User: The target is a DUF1330 domain-containing protein from Pseudomonadota.

Target sequence: MPKAYWIARVNVSDPQAYAGYMALGPAALIAGGGTLLSRGGRSVALEGPEPSERTVVIEFPSMEAAQACHDSPAYRAAREKRHGAAEVEILIVEGLD

Starting minibinder: GEDETALEAFEAFFRGALPERKIKEGIEKFFEYVRAVESGEEKKAIKLLKELIDMIPDEKAKRLGEEFLEWFIDEMEWVSKLRRRKKQ

Folding the sequences together gives this model.
């Protein structure tokens, strides 16, 4: 099955509240089969809008695994902790064979 | 409430990773870890997470816990920098 790539762009409005997400989020992503490819590395906007404060890239074993992780009770719990604390855009994209 | 249901999901994960005699201690540490993060007690949270990881006998599961710990430390540092910038 092709790998899938979870790409998140994060801008934090309330850092104290966002810490609550950090207690749970990474654990949920790792438990869902995610492998961290980039966390907080330098990002540069070559074309398009300025980069978010943080870009996270995670590899999952499949599109189905990435979707299941996002829909899991563990990730939903983490997501609730960041509600109102950050603007987050997440997409998943299927890799090559 | 919903927070308790979410914590139950994480507890179930750690119950699978810990030996039977350590499950109660592990659950208590996990709750302490979450409370420490929410209270801004970052050093305590890191210590509790390290202790939880040290209780895991399976090396593959222990390495996953260590990956989580590394990620957590990086993110807490980043959040700390954001707190300073947004105050100014």
């Amino acid at each position: 099955m092709p790998k899938a790539y979870w790409i998140a762009r994060v801008n934090v409005s309330d850092p104290q509240a966002y810490a609550g997400y950090m207690a749970l989020g990474p654990a949920a992503l790792i438990a869902g089969g995610g492998t961290l490819l980039s966390r907080g590395g330098r990002s540069v906007a070559l074309e398009g809008p300025e980069p978010s404060e943080r870009t996270v890239v995670i590899e999952f074993p499949s599109m189905e695994a990435a979707q299941a992780c996002h829909d899991s009770p563990a990730y939903r719990a983490a997501r609730e902790k960041r509600h109102g604390a950050a603007e987050v855009e997440i997409l998943i994209v299927e890799g090559l064979d | 409430g919903e927070d308790e249901t979410a914590l139950e999901a994480f507890e179930a994960f750690f119950r699978g990773a810990l030996p039977e005699r350590k499950i109660k201690e592990g659950i208590e540490k996990f709750f302490e870890y979450v409370r420490a993060v929410e209270s801004g007690e970052e050093k305590k949270a890191i210590k509790l997470l390290k202790e939880l990881i040290d209780m895991i006998p399976d090396e593959k599961a222990k390495r996953l816990g260590e990956e989580f710990l590394e990620w957590f430390i990086d993110e807490m540092e980043w959040v700390s920098k954001l707190r300073r910038r947004k105050k100014q």

Reply: All structures and outcomes here are computed predictions, not experimental measurements.

User: What does Phe68Trp in the binder do?

Reply: It scores above the starting design and becomes the running best. Phenylalanine rests on the target's Pro26 and Ala27, while tryptophan keeps only Ala27, so the contacts don't explain the gain.

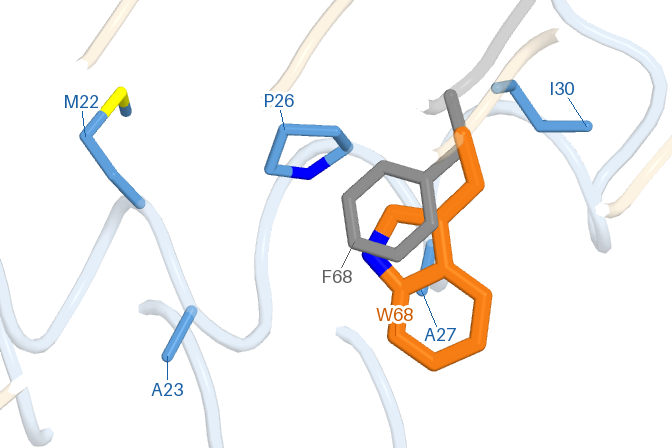
Phe68Trp beside target Pro26 and Ala27, with the old side chain gray, the new one orange and target residues blue. These views use one predicted model apiece and draw its polar contacts as dashes; the text counts only contacts that most of the models share.

User: And Glu2Asp?

Reply: The mutant scores level with the running best and is not kept. Aspartate forms a salt bridge with target Lys81, where glutamate had no lasting contact, but that alone seems to add little.

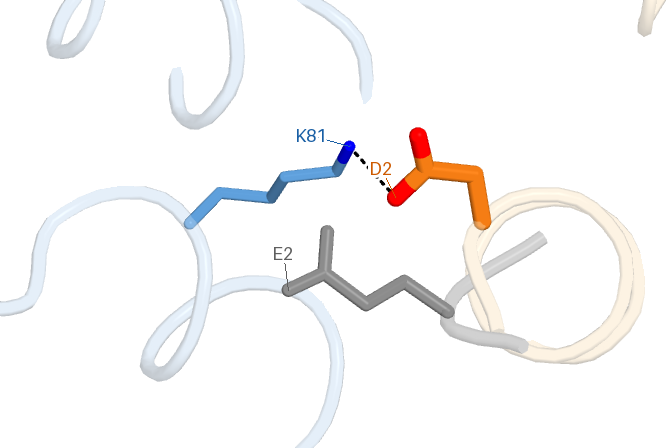
Glu2Asp with target Lys81.

User: What about Leu64Ile+Phe72Thr+Glu75Tyr?

Reply: This scores below the running best. Ile64 still meets target Ile30, but Thr72 gives up phenylalanine's packing on target Met22, and Tyr75 loses glutamate's salt bridge to target Arg54. Either loss could be responsible.

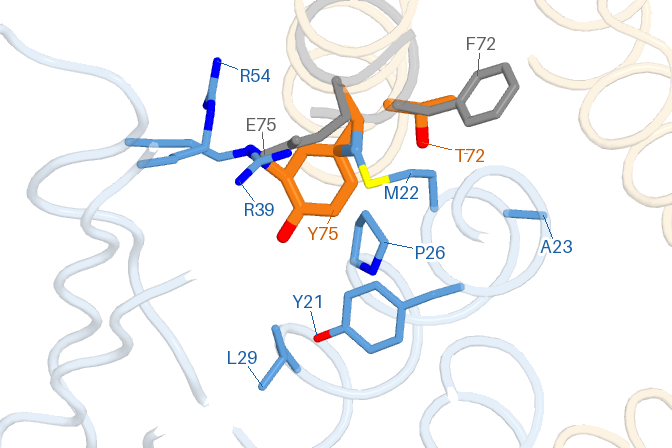
Glu75Tyr and Phe72Thr near target Met22, Pro26 and Arg54.

User: How does Leu64Phe+Trp78Lys+Val79Trp fare?

Reply: It scores below the running best. Phe64 stays on target Ile30, and Trp79 adds target Gln16 to its Pro15 contact. Lys78, however, replaces a ring lying against target Val12, Tyr18 and Arg54 with a positive charge near that arginine. Repulsion is a plausible cause, though it isn't isolated.

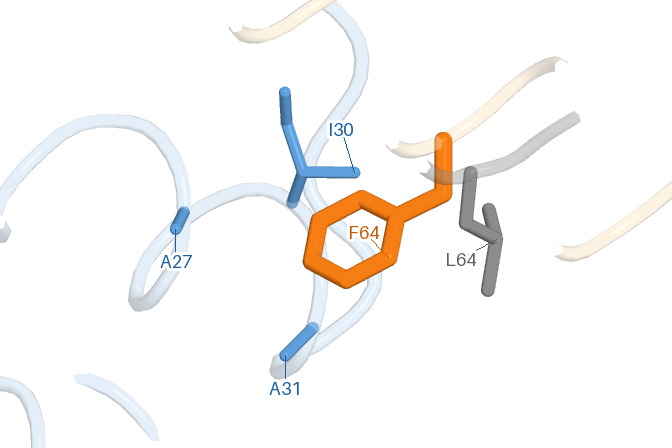
Leu64Phe near target Ala27, Ile30 and Ala31.

User: And Glu2Asp+Ala9Val+Trp68Tyr?

Reply: This mutant scores far above the running best and replaces it. Asp2 again pairs with target Lys81. Val9 trades target Pro73 for the hydrophobic Leu24 while keeping Ala74. Tyr68 covers target Pro26 as well as Ala27 and hydrogen-bonds to the Ala23 backbone, which suits a ring bearing a hydroxyl. Since Glu2Asp alone made no difference, the gain probably involves one or both of the others.

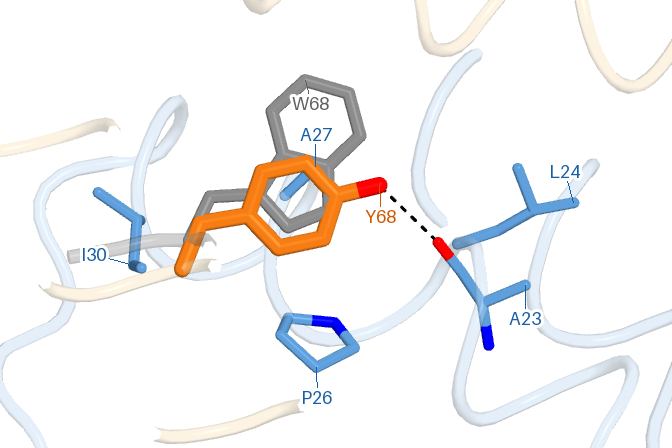
Trp68Tyr against target Ala23, Pro26 and Ala27.

User: What happens with Lys86Ala?

Reply: It scores about the same, so lysine stays. Alanine loses a hydrogen bond to the target's Val12 backbone, packing on Pro15 and a salt bridge with Glu53. These contacts, near the binder's end, appear dispensable.

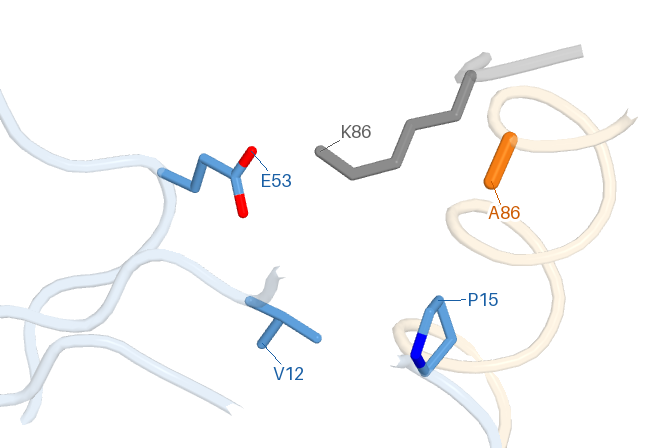
Lys86Ala near target Val12, Pro15 and Glu53.

User: And Thr5Leu+Lys44Arg+Arg83Lys?

Reply: The mutant scores on a par with the running best and is set aside. Leu5 adds target Glu80 to its Ala77 and Lys81 contacts, Lys83 touches target Gln16 as well as Pro15, and position 44 stays off the interface.

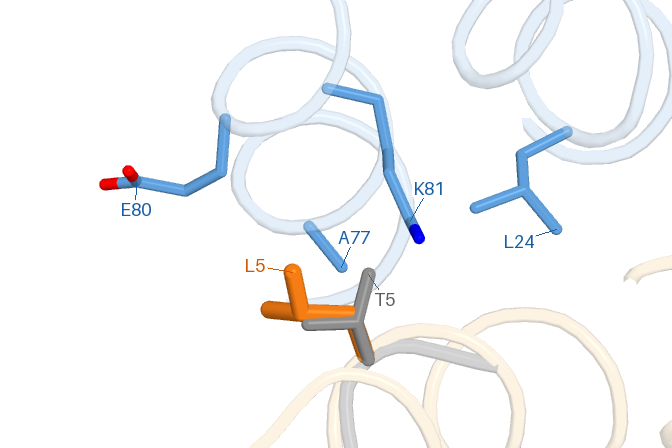
Thr5Leu beside target Ala77, Glu80 and Lys81.

User: What does Glu67Arg+Asp74Gly+Trp78Tyr do?

Reply: It scores above the running best and takes over. Arg67 lies against target Ile30, which glutamate only grazed. Gly74 gives up a salt bridge to target Arg54, and its backbone hydrogen-bonds to target Arg39. Tyr78 keeps the packing on target Val12, Tyr18 and Arg54 and hydrogen-bonds to Glu53. No single mutation can be credited.

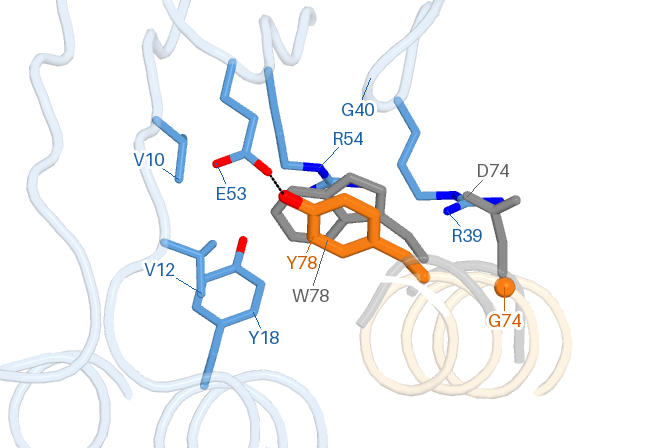
Trp78Tyr and Asp74Gly near target Val12, Tyr18, Arg39, Glu53 and Arg54.

User: And Val37Thr?

Reply: It scores much the same and is not adopted. Threonine, shaped like valine, preserves the packing on target Ala19 and Ala23 and the backbone hydrogen bond to Gln16.

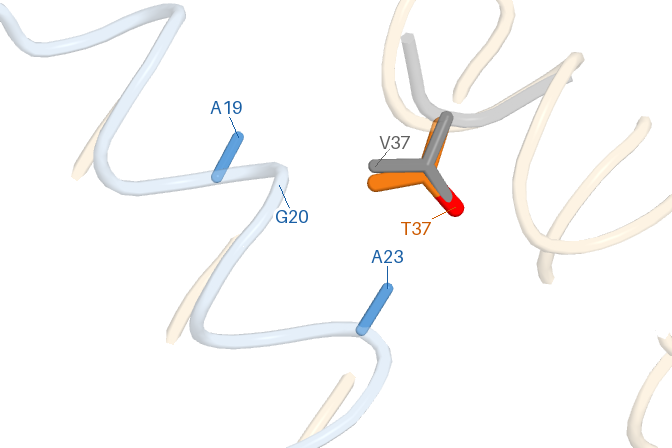
Val37Thr beside target Ala19 and Ala23.

User: How about Glu8Lys+Val9Gln+Met76Phe?

Reply: That scores far below the running best. Lys8 loses glutamate's contacts with target Pro73 and Ala77, and Phe76 shifts from target Ala19 to Met22. Gln9 gains a hydrogen bond to the target's Ala74 backbone but puts a polar group by its Leu24. The binder's Phe13 also leaves target Ala27, so disturbed packing along the first helix may contribute.

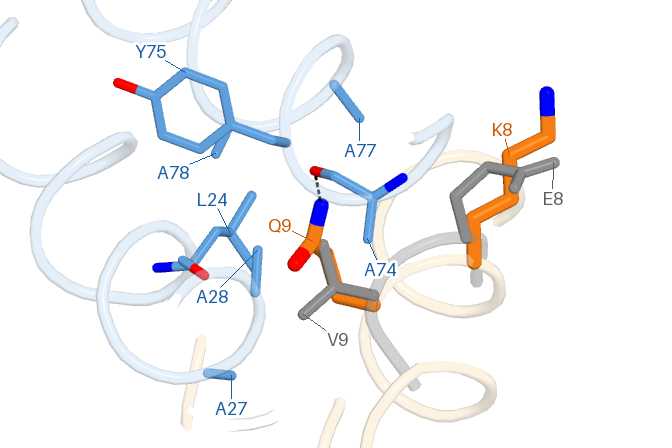
Val9Gln and Glu8Lys near target Leu24, Ala74 and Ala77.

User: What does Tyr78Phe do?

Reply: It scores even with the running best, so tyrosine stays. The ring still sits on target Val12, Tyr18 and Arg54, and the lost hydrogen bond to Glu53 apparently matters little.

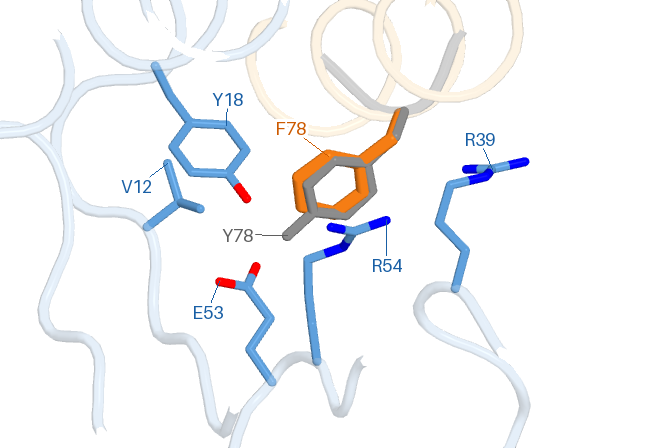
Tyr78Phe among target Val12, Tyr18, Glu53 and Arg54.

User: And Thr5Lys+Val37Thr+Tyr78Trp?

Reply: This scores about the same and is not kept. Lys5 additionally reaches target Glu80, Thr37 matches valine's contacts, and Trp78 packs against target Glu53 instead of hydrogen-bonding to it. That hints that the earlier gain did not depend on Tyr78.

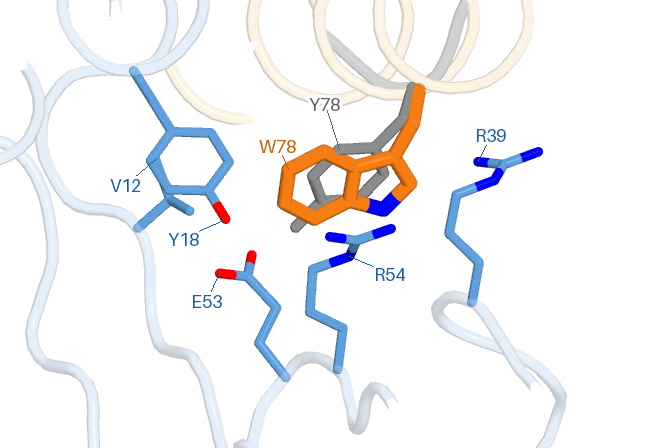
Tyr78Trp among target Val12, Tyr18, Glu53 and Arg54.

User: What about Tyr78Val?

Reply: It scores level with the running best, which stands. Valine keeps target Arg54 but loses Val12, Tyr18 and Glu53. A ring therefore seems unnecessary, and if Lys78 hurt earlier, charge is a likelier reason than lost packing.

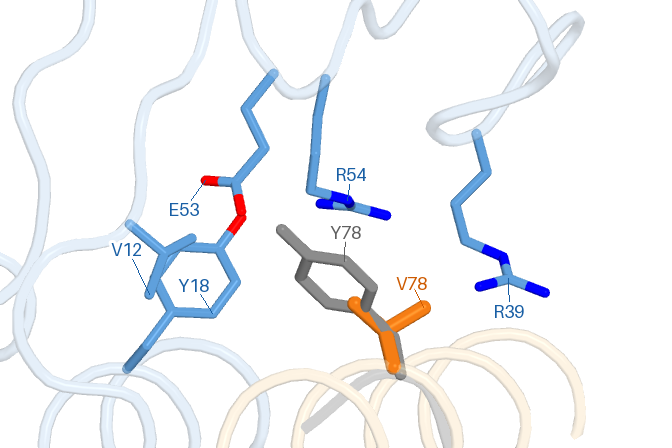
Tyr78Val near target Val12, Tyr18 and Arg54.

User: And Glu8Gln+Phe13Glu+Tyr68Lys?

Reply: The mutant scores far below the running best. Gln8 only brushes target Pro73 and Ala77, and Glu13 keeps target Ala27 but loses Ile30. Lys68 reaches target Ile30 but forfeits Pro26 and the hydrogen bond to Ala23. Swapping two rings for charges probably suits this nonpolar patch poorly.

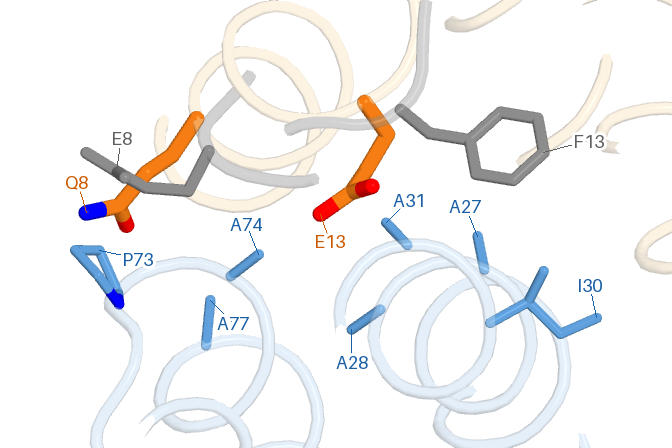
Phe13Glu and Glu8Gln near target Ala27, Ile30, Pro73 and Ala77.

User: How does Phe30Leu+Glu38Met+Leu64Met fare?

Reply: It scores far below the running best. Leu30 no longer reaches target Leu24. Met38 touches target Gly20 but loses the Lys81 salt bridge and the backbone hydrogen bond to Gln16, while Met64 stays on target Ile30. The losses at 30 and 38 are the likelier causes.

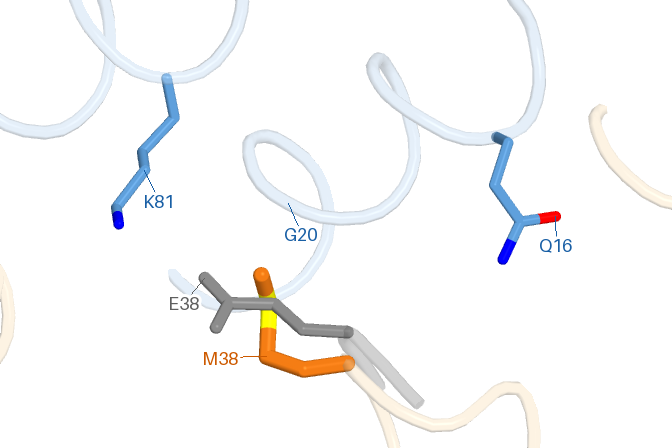
Glu38Met near target Gln16, Gly20 and Lys81.

User: And Gly74Gln?

Reply: It scores about the same, and glycine remains. Glutamine packs against target Arg39 and hydrogen-bonds to it in place of the backbone bond, so glycine itself seems inessential.

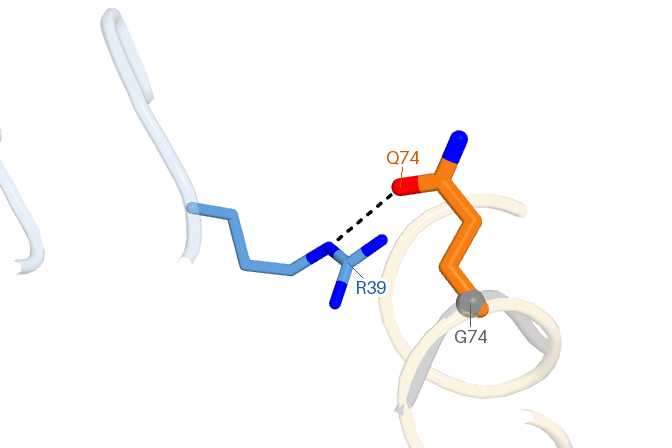
Gly74Gln with target Arg39.

User: What about Glu38Leu+Phe72Asn+Tyr78Phe?

Reply: This scores below the running best. Leu38 cannot pair with target Lys81, Asn72 only skims target Ala23 where phenylalanine packed, and Phe78 loses target Tyr18 and Glu53. Tyr78Phe alone was neutral, which points toward 38 or 72.

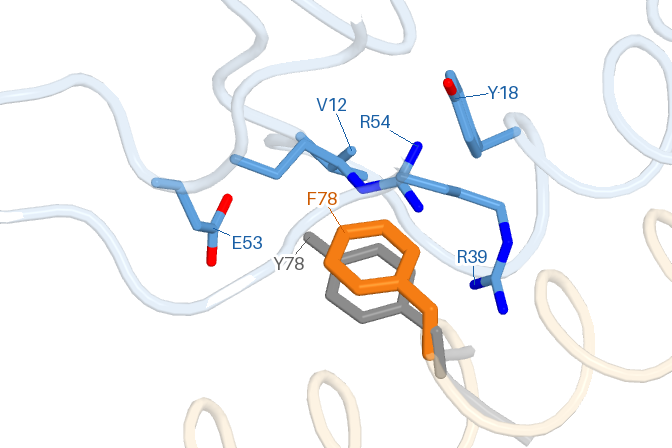
Tyr78Phe near target Val12, Tyr18 and Arg54.

User: Which design is best overall, and what does this target want?

Reply: The best carries Glu2Asp+Ala9Val+Glu67Arg+Phe68Tyr+Asp74Gly+Trp78Tyr. It scores far above the start, with a confidently predicted interface.

Final sequence: GDDETALEVFEAFFRGALPERKIKEGIEKFFEYVRAVESGEEKKAIKLLKELIDMIPDEKAKRLGERYLEWFIGEMEYVSKLRRRKKQ

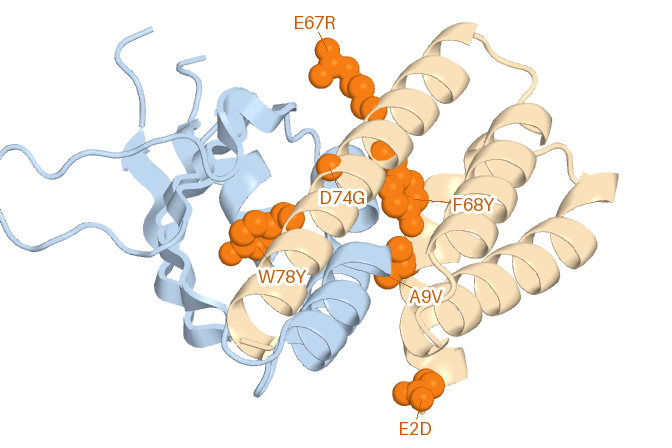
The final complex, with the target pale blue, the binder pale orange and side chains that differ from the start as orange spheres.

The predictions favor nonpolar cover for the target helix running from Ala19 to Ile30. The binder supplies Val9 and Phe30 on target Leu24, Phe13 on Ala27 and Ile30, and Phe72 on Ala23. Its Tyr68 combines packing with a hydrogen bond to the target backbone, and its Trp71, never mutated, spans target Pro26, Leu29, Ile30, Leu36 and Ile58.

Around this patch, the predictions favor keeping the binder's Glu38 facing target Lys81, Glu75 facing target Arg54, and Glu8 against target Pro73 and Ala77. Binder positions 5, 37, 74 and 86 look tolerant, and 78 accepts aromatics or valine.

They disfavor polar or charged replacements at binder positions 9, 13 and 72, lysine at 68 or 78, a smaller side chain at 30, and loss of those glutamates. Each warning comes from mutants with several mutations, so the individual effects remain inferences.